User: The target is a bacterial gamma-butyrobetaine hydroxylase-like N-terminal domain-containing protein.

Target sequence: MKSIMLFESELAIDWGANKTTTISYVRLRELCPCAMCSGETDALGNTYGGKKETPKKNLIITQYKGVGHYGLQFFFSDGHKDGIYTFELLKTL

Starting nanobody, numbered sequentially: EVQLVESGGGLVQAGESLRLSCAASGSTDGIDAMGWYRQPPGKQREGVAAIFSSGFIHYAESVKGRFAISKANAKNTVYLQMNSLRPEDTAVYYCKVIIALIDYWGQGTQVTVSS

Reply: Every structure and every shift in binding described here is a prediction, not a measurement.

User: Does I98R hurt or help the nanobody's binding?

Reply: It is predicted to hurt. In CDR3, I98 packs against target S3 and M5. Arginine keeps S3 and hydrogen-bonds to the target's K2 backbone, while binder K96 gains a bond to the I4 backbone. The M5 packing disappears, so the new bonds apparently fail to repay a lost nonpolar contact. The starting design remains the parent.

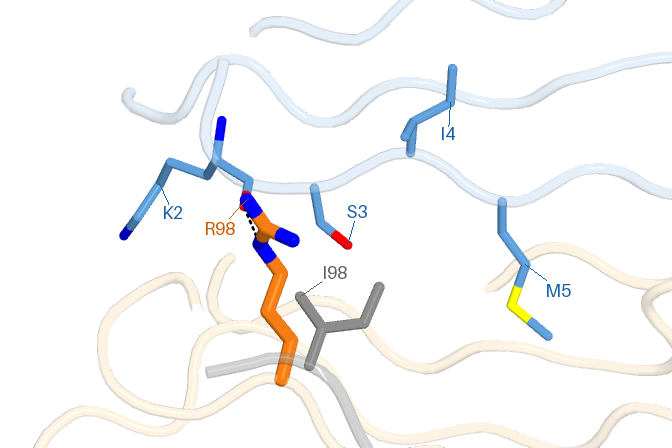
I98R beside target K2, S3, I4 and M5, with the old side chain gray, the new one orange and target residues blue. Dashes in these pictures mark polar contacts in a single prediction; the text counts only contacts that most of the models share.

User: Would G35S be preferred over the parent?

Reply: No, the parent is expected to bind better. G35 in CDR1 only grazes target M5, whereas serine presses against it. The added contact doesn't explain the loss by itself, though a hydroxyl may be a poor neighbour for methionine.

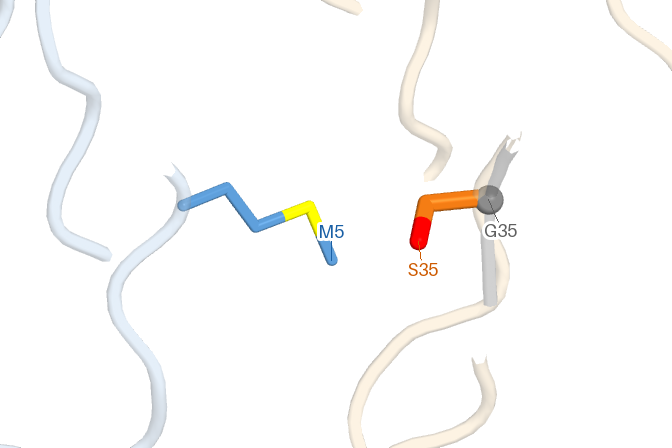
G35S beside target M5.

User: Does G35N/F52D/S54G weaken binding?

Reply: No, predicted binding looks about the same, although the pose shifts. N35 hydrogen-bonds to target S3 and lies against M5. In CDR2, F52 covers target S3, M5, A12 and D14, while D52 meets K2 and the like-charged D14. G54 gives up serine's bond to D14, and binder H58 loses its bond to target E10. New bonds, including binder Y37 to the target's I4 backbone and binder S53 to target K2, may compensate. The parent stays.

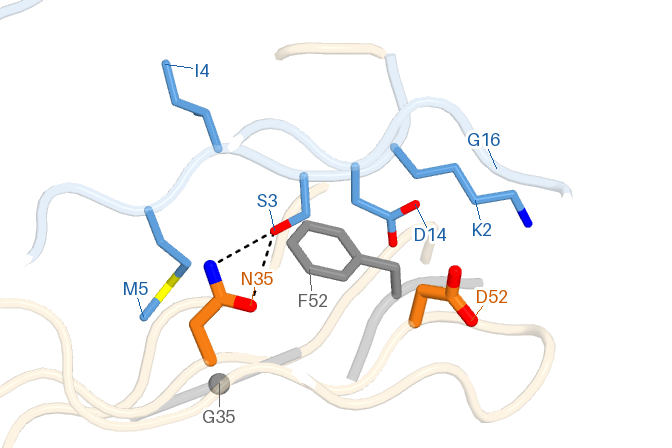
F52D and G35N near target K2, S3, M5 and D14, with the old binder laid onto the new pose.

User: What does H58A/Y59K/D103E do to affinity?

Reply: It sharply reduces predicted affinity. In the parent, CDR2's H58 rests on target F7 and A12 and hydrogen-bonds to E10, while binder Y59 and D103 hardly reach the target. Losing the histidine is a plausible cause, but the variant has no reliable pose and the changes aren't separated.

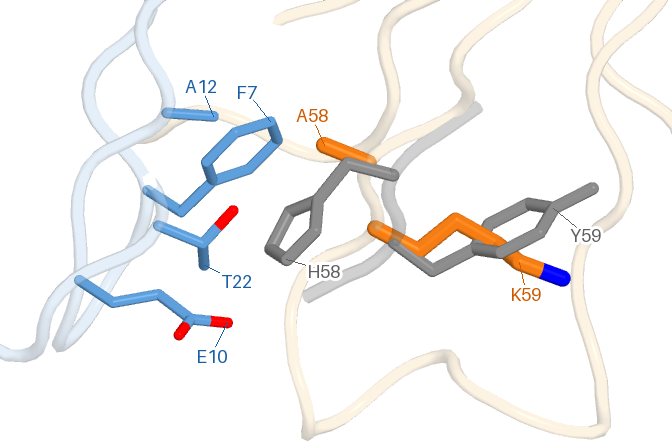
H58A and Y59K with target F7, E10, A12 and T22.

User: Does F52Y help or hurt?

Reply: It hurts badly in the prediction. Of phenylalanine's contacts with target S3, M5, A12 and D14, tyrosine retains only D14. Binder I98 also loses target M5, and binder E61 its backbone bond to target E8. The extra hydroxyl may keep the ring from settling against the target's strands.

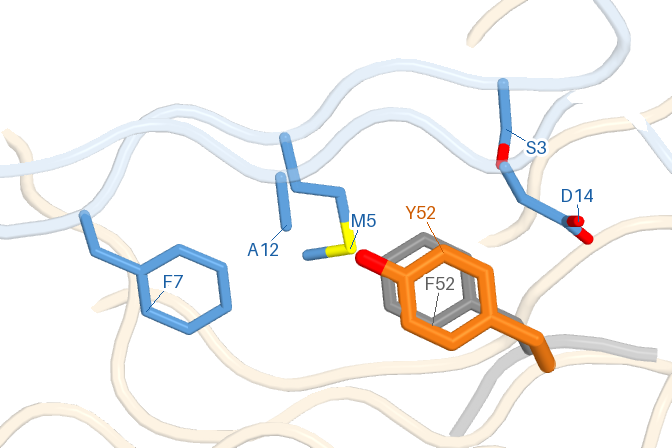
F52Y among target S3, M5, F7, A12 and D14.

User: Would D103N engage the target better than the parent?

Reply: No, neither is predicted to bind better. D103 in CDR3 just brushes target Y64, and asparagine makes no lasting contact. This peripheral charge seems to matter little, and the change isn't kept.

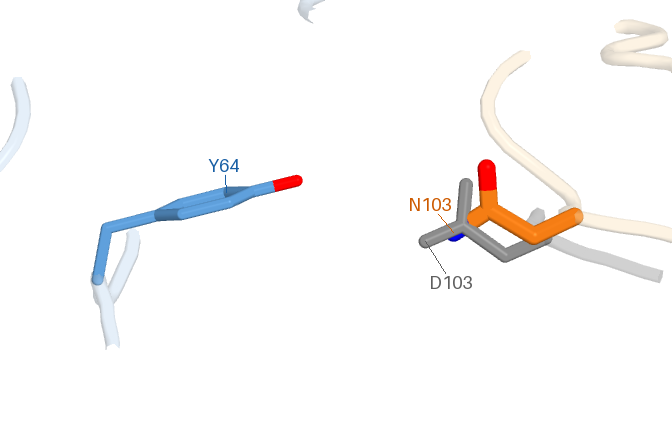
D103N near target Y64.

User: Does K96H weaken binding?

Reply: No, it is predicted to strengthen it. K96 in CDR3 scarcely reaches target I4 and M5, but histidine packs against M5. A compact, mostly neutral ring probably suits methionine better than a charged lysine does. Binder I98 loses its own M5 contact and binder E61 its backbone bond to target E8, yet this variant becomes the parent.

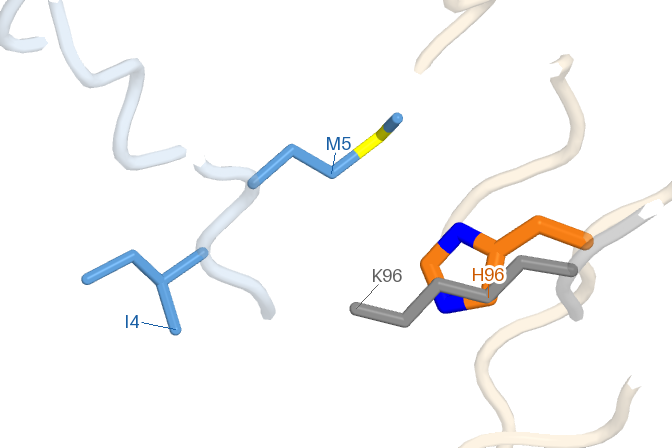
K96H beside target I4 and M5.

User: How does D32L/F56R/L101V affect affinity?

Reply: Computed affinity falls steeply. In CDR1, L32 leans on target K2, which aspartate only skims. In CDR2, R56 keeps phenylalanine's contact with target T20 but adds a charge. In CDR3, the shorter V101 loses leucine's hold on target M1 and K2. That lost packing could matter, though no single change can be blamed.

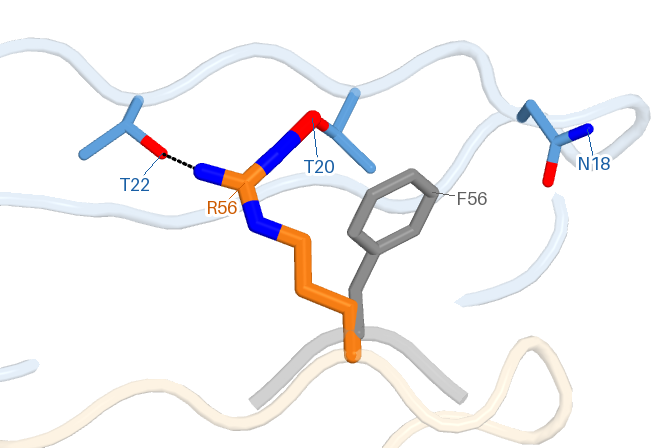
F56R near target N18, T20 and T22.

User: Say whether S54Y/F56Y/H58K hurts or helps.

Reply: Neither, by prediction. Y54 reaches target G16, A17 and N18, bonding to the A17 backbone, and Y56 stays on T20. K58 keeps target F7 and A12, loses T22 and turns the E10 hydrogen bond into a salt bridge. Binder S53 also gains bonds to target D14. The contacts don't explain why this richer interface brings no gain, and the parent stays.

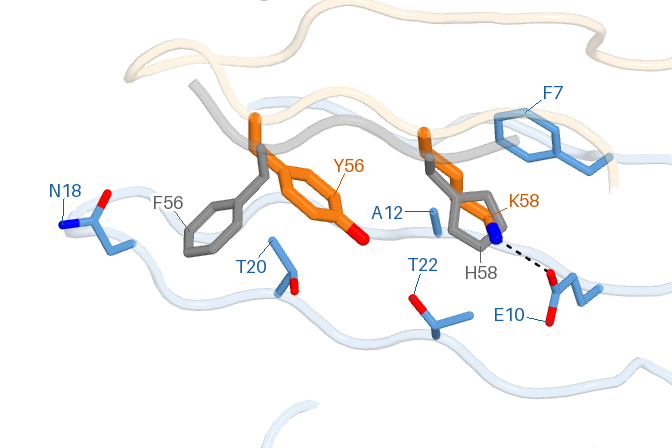
H58K and F56Y with target F7, E10, A12, T20 and T22.

User: Would F52N be preferred over the parent?

Reply: No, modelled binding favors the parent. Asparagine hydrogen-bonds to target D14 but gives up the ring's packing on S3, A12 and D14. Covering this patch seems worth more than the polar bond.

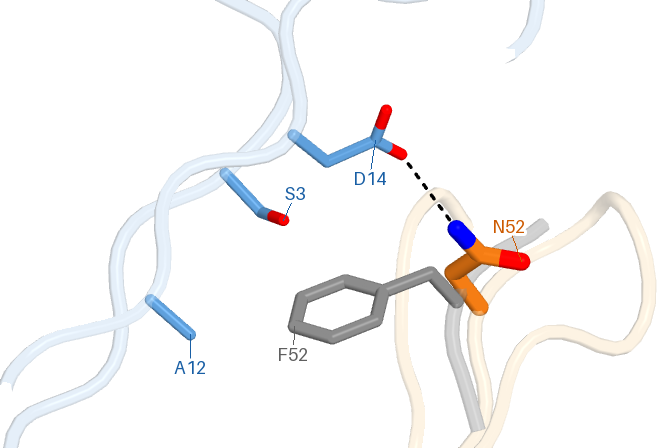
F52N beside target S3, A12 and D14.

User: Does F52Y weaken binding with H96 now in place?

Reply: Yes, it is predicted to. Tyrosine again holds target D14 alone, losing S3 and A12. The penalty is milder than before, but its recurrence suggests the hydroxyl fits poorly here.

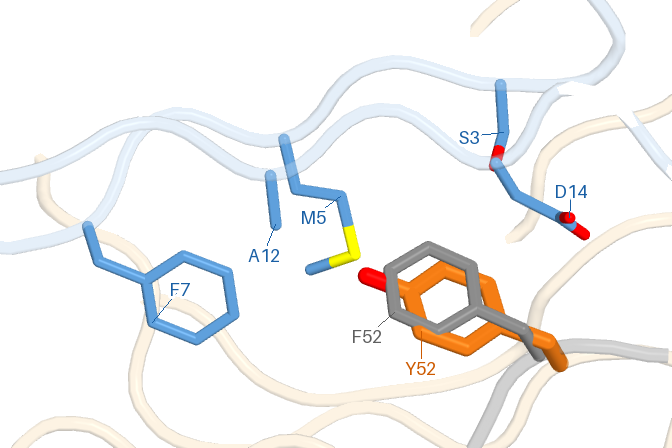
F52Y with target S3, M5, F7, A12 and D14.

User: What does D32E/F56M/L101M do to affinity?

Reply: It lowers expected affinity. The longer E32 settles against target K2, M56 keeps target T20, and M101 keeps target M1 and K2. With packing preserved, the contacts offer no clear cause, although these more flexible side chains may cost more to hold still.

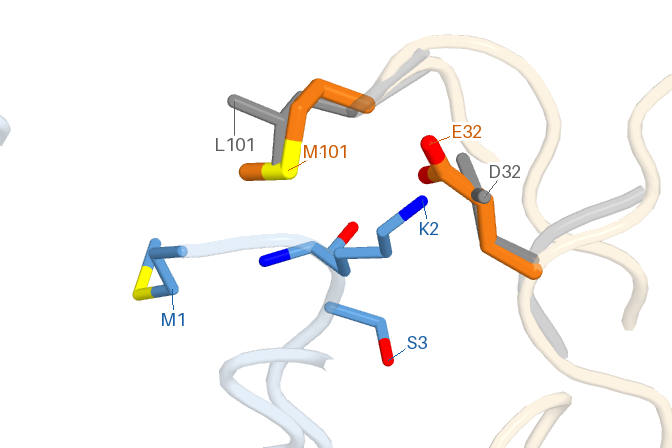
L101M and D32E near target M1, K2 and S3.

User: Does A50I/F56M/I98W hurt or help?

Reply: It helps predicted binding. I50 puts a larger nonpolar group than alanine against target M5 from CDR2, and M56 stays on target T20. Where I98 meets only target S3, tryptophan also covers I4 and hydrogen-bonds to its backbone. Binder S53 gains bonds to target D14 and binder A60 reaches target F7, while binder H96 slips off M5. Fuller coverage of the target's first strand may explain the gain, but the credit belongs to the combination, which becomes the parent.

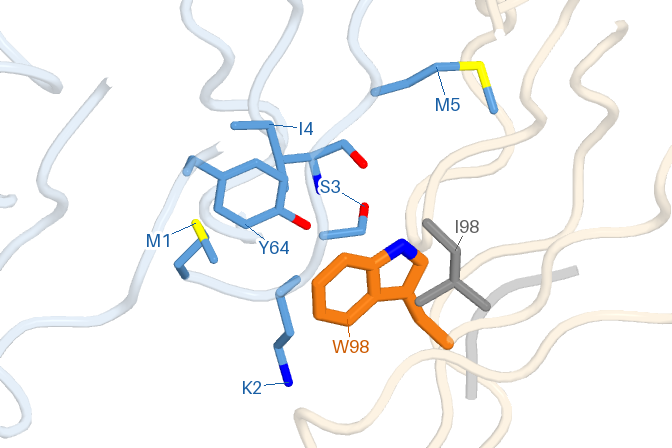
I98W with target M1 through M5 and Y64.

User: Would F52Y/H58R/H96Y be preferred over that parent?

Reply: No, the parent is predicted to bind far better. Y52 loses target A12, R58 trades the bond to target E10 for one to T22, and binder S53 lets go of target D14. Y96 gains packing on target M5 and binder W98 reaches target M1 and K2, but these apparently cannot offset the disruption in CDR2.

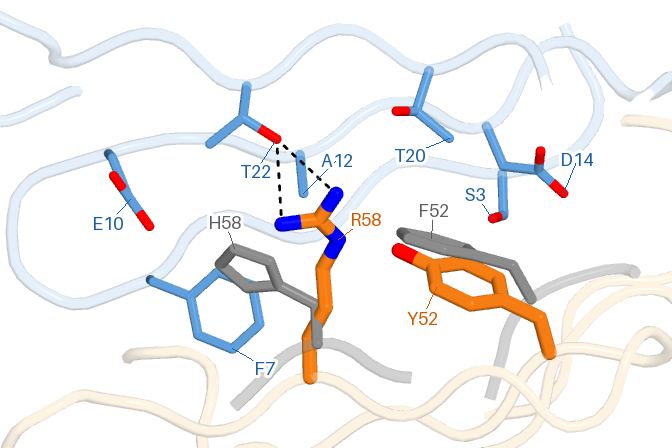
H58R and F52Y near target F7, E10, A12, D14 and T22.

User: Does D32L/S53I/W98I weaken binding?

Reply: Yes, greatly, according to the prediction. In CDR2, I53 has no hydroxyl and loses both the side-chain and backbone bonds to target D14. I98 keeps target S3 but forfeits the packing and backbone bond at I4. L32 gains contact with target K2, seemingly too little to compensate.

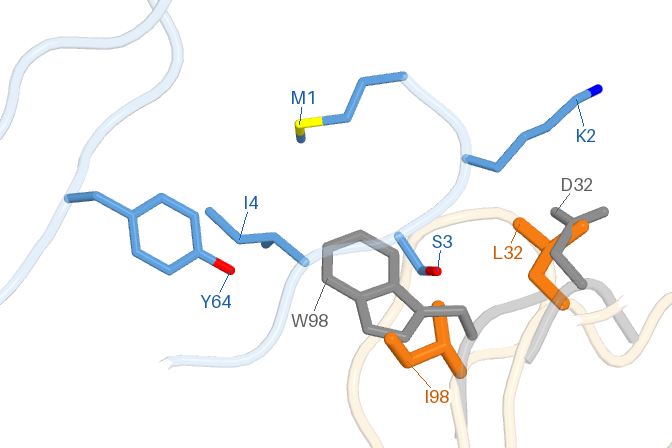
W98I and D32L near target M1, K2, S3 and I4.

User: What happens to affinity with D32L/F52L/H58K?

Reply: Predicted affinity drops sharply. The variant replaces the F52 ring on target A12 and D14 along with the H58 ring on target F7 and A12. Removing both may undermine CDR2's grip, but the pose is too uncertain to say what the new side chains do.

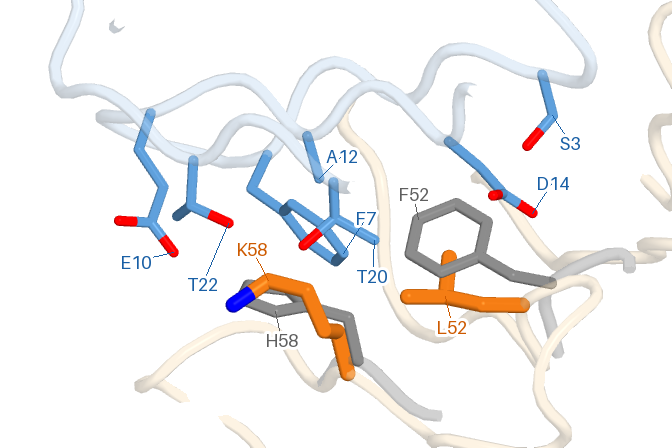
H58K and F52L with target F7, E10, A12 and D14.

User: Does D32L/S54G/W98I help or hurt?

Reply: It is expected to hurt. L32 gains target K2, G54 only brushes target N18 as serine does, and binder M56 picks up N18. I98 again loses the packing and backbone bond at target I4. That supports a role for tryptophan without isolating it, and the milder loss than with D32L/S53I/W98I suggests that binder S53 matters more than S54.

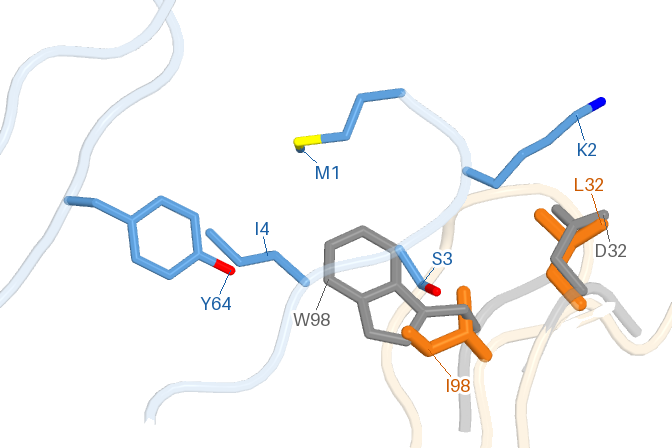
W98I and D32L beside target M1, K2, S3 and I4.

User: Which design comes out best overall?

Reply: The one carrying A50I/F56M/K96H/I98W. It is predicted to bind better than the starting nanobody, with moderate confidence in its modelled interface.

Its sequence: EVQLVESGGGLVQAGESLRLSCAASGSTDGIDAMGWYRQPPGKQREGVAIIFSSGMIHYAESVKGRFAISKANAKNTVYLQMNSLRPEDTAVYYCHVWIALIDYWGQGTQVTVSS

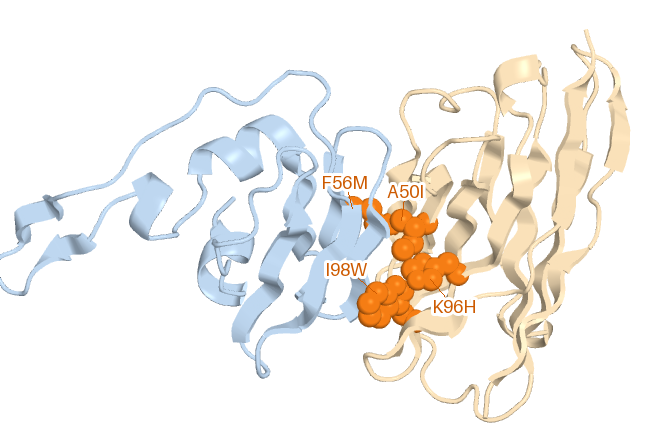
The final complex, with the target pale blue, the binder pale orange and side chains that differ from the start as orange spheres.

User: What does this target want from a binder?

Reply: The predictions favor largely nonpolar coverage of the target's S3 to L6 strand, secured by bonds to its backbone. Binder Y37 and I50 meet M5, binder Y37 and G47 bond to L6, and binder W98 covers S3 and I4 while bonding to I4. I50 and W98 arrive together with M56, so their separate worth is uncertain. Histidine is favored over lysine at binder position 96, although its M5 packing doesn't persist. Framework Q44, never varied, adds contacts with target I60 to T62.

In CDR2, they favor phenylalanine at 52 against target A12 and D14, a small hydrogen-bonding serine at 53 for target D14, and histidine at 58 to cover target F7 and A12 and bond to E10. Binder position 56 reaches target T20 with every side chain tried.

They disfavor tyrosine or asparagine at binder position 52, serine at 35 and arginine at 98. Aspartate at 52 and lysine at 58 break even only in particular combinations, and every variant altering binder D32 or L101 fares worse, though always alongside other changes. Above all, they caution against trading existing packing for an extra polar bond.